The target is Enhancer of rudimentary homolog, from Cyanidiaceae.

Target sequence: MTHTVLLLQTGASKNTRTYFDYESTPEMVEGVCRLYEQGVRLAQPGQTHIEYDVADLYRFVDQLPDCGVLTYDTEARMYRPHNKQWLKEQCYRHLKAKAK

Starting binder sequence: NGYYFGPDGSLRFSPAQQRRSERILEELRRNPGLIAYPNPELARSVLDMLSRAQPVRDLAEFFRALQ

Everything said here about structures and binding comes from computed predictions, not from measurements.

Trial 1 is Q54T+A65T. The binder's loop residue Q54 hydrogen-bonds through its backbone to target R17 and T18, and A65, in helix 3, rests against target T10. Predicted affinity is essentially unchanged, and the starting design remains the baseline. T54 keeps the same bonds, probably because they need no particular side chain, while T65 only grazes target Q63.

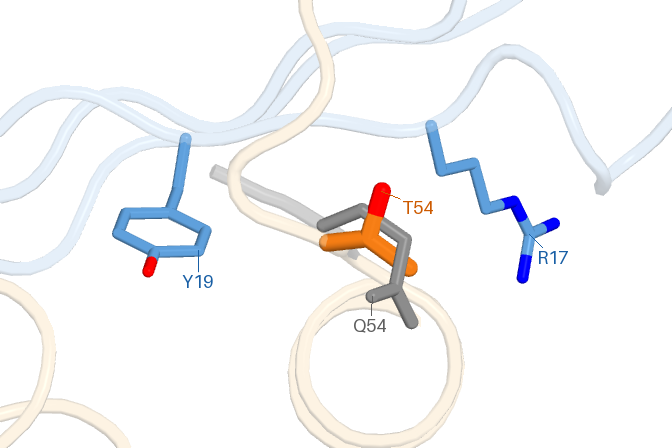
Q54T near target R17 and Y19, with the old side chain in gray, the new one in orange and target residues in blue. Each close-up shows one of several predicted models, with close polar atoms joined by dashes; only those that persist from model to model count as bonds in the text.

Trial 2 tests S21A+L66V. In binder helix 1, S21 lies against target Y19 and hydrogen-bonds to D21; in helix 3, L66 contacts target T10 and F60. The modelled interaction holds about level, so neither mutation is kept. A21 gives up the hydrogen bond but stays on Y19, and V66 still reaches F60. Retaining these nonpolar contacts may be enough.

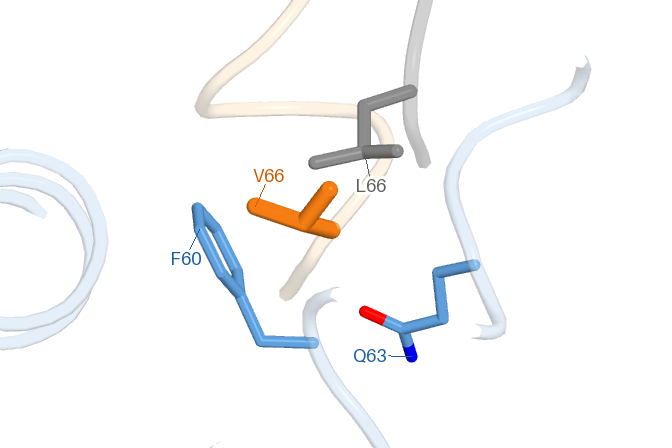
L66V beside target F60 and Q63, with the old binder overlaid on the new pose.

Trial 3 makes the mutation A53K, at a binder loop alanine tucked against target T18 and Y19. The variant underperforms the baseline in silico and is dropped. The prediction yields no reliable placement, so new contacts cannot be read. Plausibly, a long cationic side chain fits poorly in an alanine-sized space near target R17.

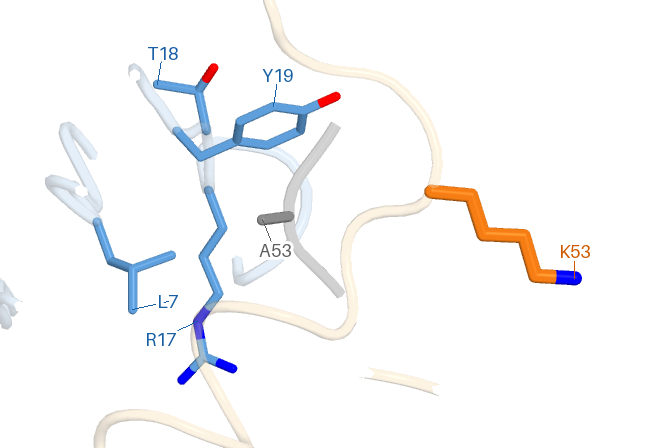
A53K overlaid on the earlier design's pose, with target L7, R17, T18 and Y19.

Trial 4 is Q17R, replacing a glutamine in binder helix 1 that hydrogen-bonds to target D21. Predicted affinity is much higher, and this becomes the baseline. A salt bridge would be the obvious explanation, but the arginine makes no lasting contact with the target. Instead, binder N1 gains hydrogen bonds to target T18 and the Y19 backbone and leans on F20, which binder Y3 releases. The benefit may come from this rearrangement or from general attraction to the acidic patch around D21; the contacts do not settle it.

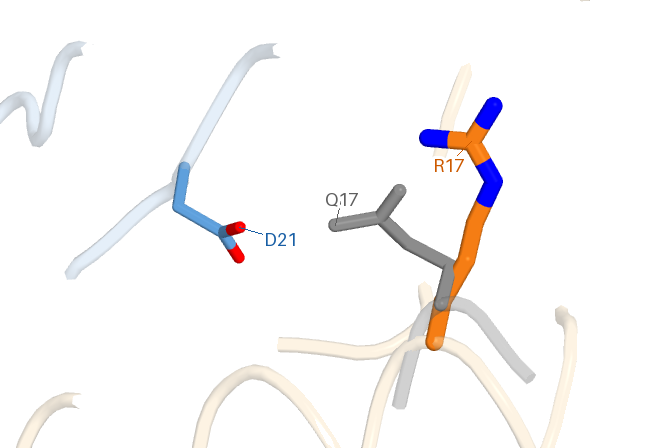
Q17R and target D21.

Trial 5 combines L47R+Q54R. L47, in binder helix 2, has no regular partner on the target, and Q54 makes its backbone bonds to target R17 and T18. The modelled interaction gets stronger, and both mutations join the baseline. R54 preserves those bonds and adds one to the backbone of target N15, while binder E22 picks up target Y19. R47 stays out of the interface. Arginine's reach may help at position 54, where threonine added no bond, but the two mutations cannot be separated.

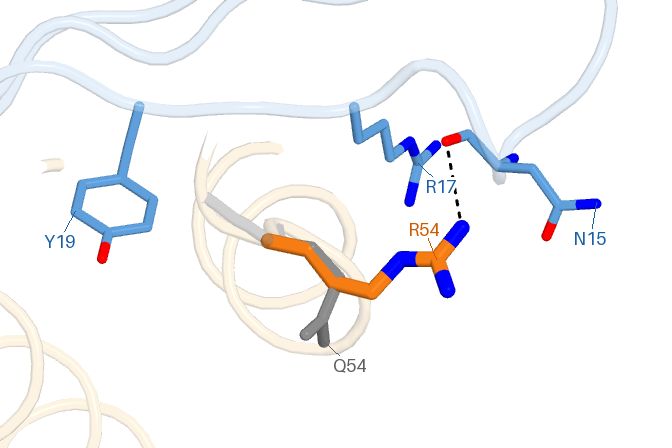
Q54R with target N15, R17 and Y19.

Trial 6 tries A43I+Q67D. The binder's A43, in helix 2, just brushes target P81, and its terminal Q67 hydrogen-bonds to the backbone of target G39 and contacts target A43. Predicted affinity decreases, and the baseline stands. I43 gains no real hold on P81, and D67 loses the hydrogen bond and most of the packing. Aspartate is shorter than glutamine and cannot donate to a backbone carbonyl, which could account for the decline.

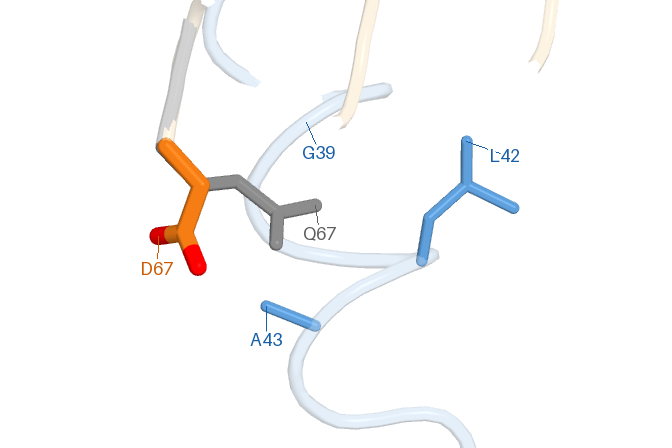
Q67D beside target G39, L42 and A43.

Trial 7 is P7N+L66N. Binder loop residue P7 is at the fringe of target R34, while L66 sits against target T10 and F60. By the score the variant is far inferior, and it is discarded. N7 has no stable contact, and N66 trades its nonpolar packing for a hydrogen bond to the T10 backbone. Binder N1 also loses its bonds to target T18 and Y19. Leaving F60 without its hydrophobic partner is a likely cost, though losing the rigid proline may matter too.

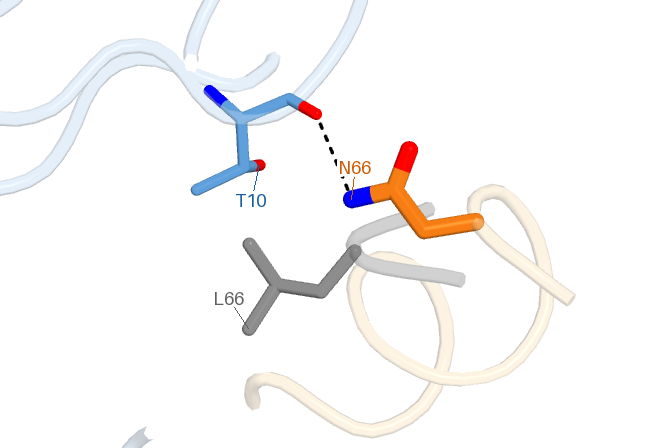
L66N near target T10, with the old binder overlaid on the new pose.

Trial 8 introduces F5V+I35E. F5, in binder strand 1, covers target R34, L35 and Q38, and the binder's loop residue I35 lies on target L70 and P81. Predicted affinity is much lower, so the baseline is retained. V5 reaches only R34, E35 leaves its patch, and binder L34 loses its backbone pairing with target Y79. Both a shrunken side chain and a charge facing a hydrophobic surface could be responsible.

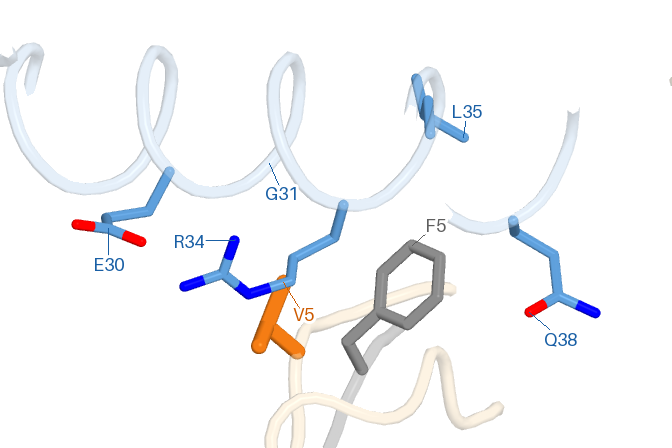
F5V with target E30, G31, R34, L35 and Q38.

Trial 9 is L25W+L34W. In binder helix 1, L25 contacts target Y19, and binder loop residue L34 pairs backbone to backbone with target Y79. The modelled interaction gets far weaker, and neither tryptophan is kept. Both positions retain their contacts, but binder N1 and E22 each lose a hydrogen bond to Y19. The bulky rings find no new partners and may disturb the fit around that tyrosine.

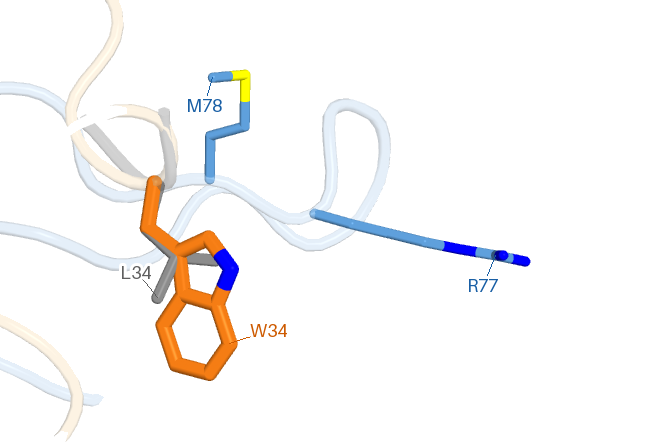
L34W next to target R77 and M78.

Trial 10 pairs S21M+L66N. Binder S21 lies against target Y19, and L66 against target T10 and F60. This variant underperforms in silico by a wide margin and is set aside. M21 contacts Y19 and D21, and binder R17 now forms a salt bridge with target D21, but N66 leaves F60 and hardly meets T10. Binder N1 and E22 again lose bonds to Y19. L66N is shared with trial 7, which strengthens the suspicion against it without isolating it.

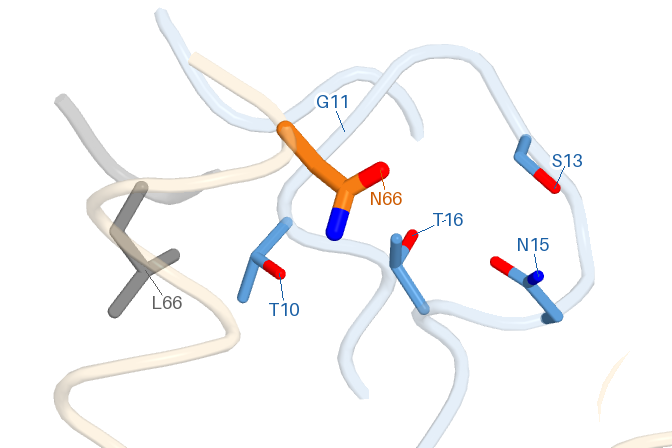
L66N with target T10, G11, S13, N15 and T16, the old binder overlaid on the new pose.

Trial 11 is V46L+F63W. V46, in binder helix 2, contacts target L70 and P81, and F63, in helix 3, lies along target L35, Q38, G39 and L42. Predicted affinity is lower, leaving the baseline as it is. L46 extends to target L7 and G68, and W63 keeps the phenylalanine's partners. The contacts do not explain the decline, although the larger side chains may crowd sites that are already filled.

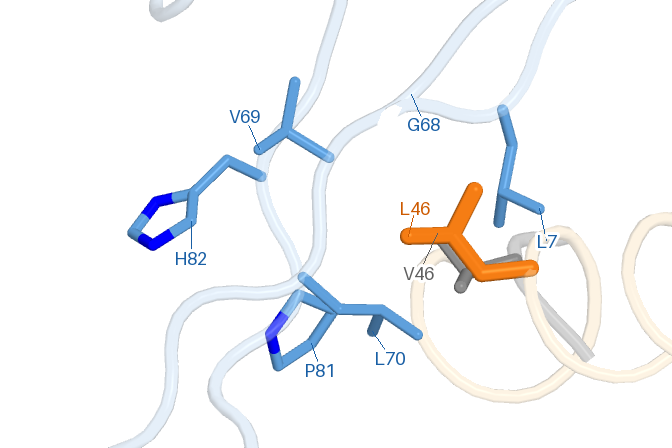
V46L among target L7, G68, V69, L70, P81 and H82.

Trial 12 tests Y37R+F63E. Binder loop residue Y37 has no consistent contact with the target, while F63 lies along target L35, Q38, G39 and L42. Predicted affinity increases, and the pair is carried forward. R37 also stays clear of the target. E63 hydrogen-bonds to Q38 and still touches L42, while binder L66 shifts from target T10 to Q38. This site may be open enough to suit a polar side chain, though Y37R could contribute indirectly.

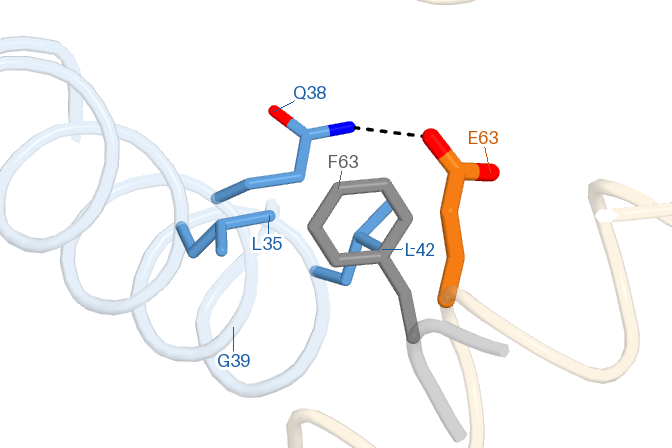
F63E with target L35, Q38, G39 and L42.

Trial 13 is Y3H+L66K. Y3, in binder strand 1, now only skims target F20, and L66 contacts target Q38 and F60. The modelled interaction gets much weaker, and the baseline is unchanged. H3 is just as peripheral, K66 lies against T10 and F60, and binder G6 loses its backbone bond to target R34. Lysine keeps contact with F60, but may bring its charge into nonpolar surroundings. That would fit the asparagine and valine results, all likewise from paired mutations.

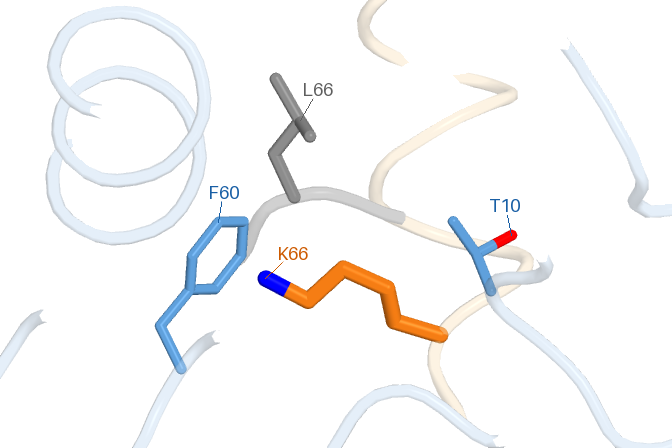
L66K with target T10 and F60, the old binder overlaid on the new pose.

Trial 14 makes the mutation F13Q in binder strand 2, where the phenylalanine has no persistent target contact. The variant is inferior by the score and is not kept. Q13 comes only marginally near target D21. Binder N1 loses its bonds to target T18 and Y19 and moves to E27, while binder Y3 returns to target F20. F13 may therefore support the binder's own structure and help position its N-terminus.

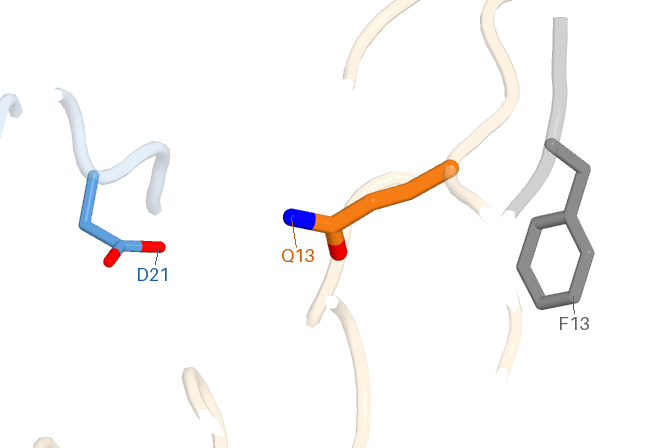
F13Q and target D21.

Trial 15 is P38E, at a binder loop proline that rests on target P81. It outperforms the baseline in silico and replaces it. E38 gives up that packing and forms a salt bridge with target R80. With only one mutation involved, this complementary charge is the likeliest reason for the gain.

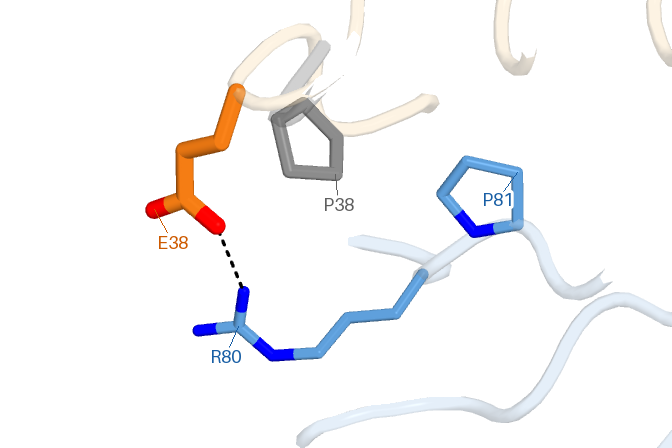
P38E with target R80 and P81.

Trial 16 tries L34M+A36G. Both binder loop residues pair through their backbones with target Y79, and A36 also touches target R80. Predicted affinity stays about the same, and the baseline is kept. The backbone bonds survive, M34 adds packing against Y79, and G36 loses R80. The pairing seems to matter more than these side chains, or the small changes may cancel.

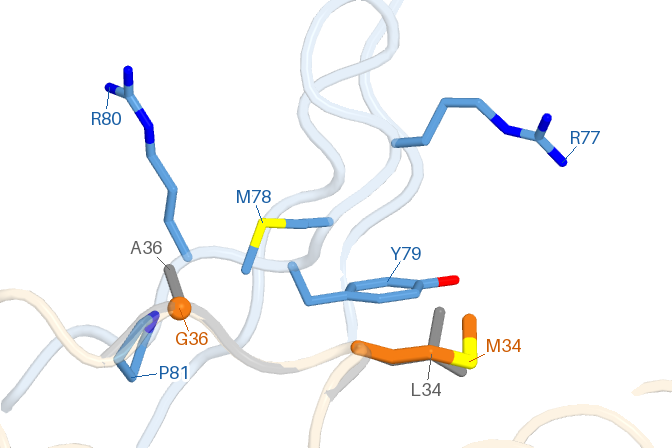
L34M+A36G along target R77, M78, Y79, R80 and P81.

Trial 17 is L50I+R52K, both in binder helix 2. L50 is only loosely in touch with target L7, and R52 lies against target K14 despite their shared positive charge. There is no clear change in the modelled interaction, so neither mutation is adopted. I50 settles against L7, while K52 has only faint contact with target K14 and R17. Both swaps preserve the side chain's character, which may explain the indifference.

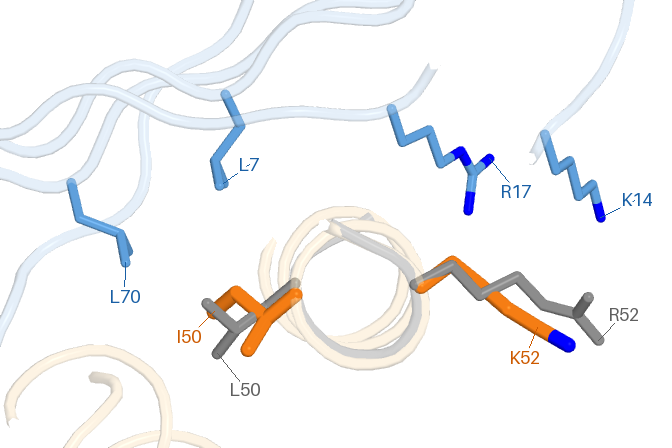
L50I+R52K with target L7, K14, R17 and L70.

The best design overall is the baseline from trial 15, carrying Q17R+Y37R+P38E+L47R+Q54R+F63E. Its predicted affinity is much higher than the starting design's, and its interface is modelled with confidence.

Final binder sequence: NGYYFGPDGSLRFSPARQRRSERILEELRRNPGLIARENPELARSVRDMLSRARPVRDLAEFERALQ

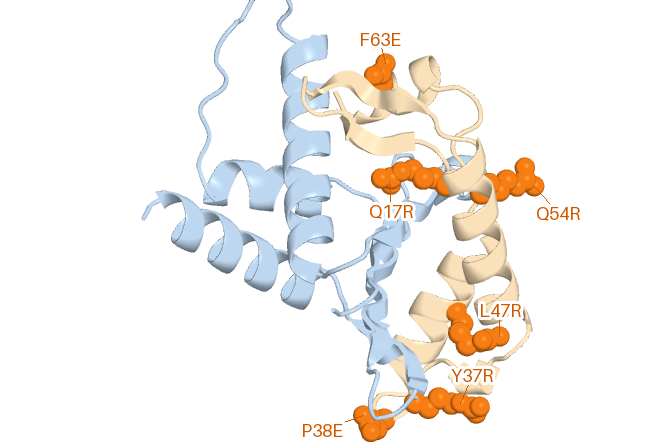
The final complex, with the target in pale blue, the binder in pale orange and side chains that differ from the start as orange spheres.

Against this target, the predictions favor a binder that pairs its backbone with exposed strands: binder positions 34 and 36 with target Y79, and position 54 with target R17 and T18. Around those bonds they favor well-fitted nonpolar side chains. These include binder I35 and V46 on target L70 and P81, binder F5 across target R34, L35 and Q38, and leucine or valine at binder 66 against target F60. Binder M49, never varied, sits on target L7, L8, D66 and C67. Target Y19 is a hub for binder N1, S21, L25, A53 and P55, and several variants with lower predicted affinity lose N1's bonds there.

The predictions also favor particular polar residues in the binder: glutamate at 38 for target R80, and arginine at 17, though its effect appears indirect. Glutamate at 63 for target Q38, arginines at 37, 47 and 54, and retaining glutamine at 67 are supported only by paired mutations.

The clearest things to avoid in the binder are lysine at 53 and glutamine in place of F13. Paired trials also argue against polar or charged residues at 35 and 66, a smaller side chain at 5, and extra bulk at 25, 34, 46 or 63, where more volume brings no gain in predicted affinity.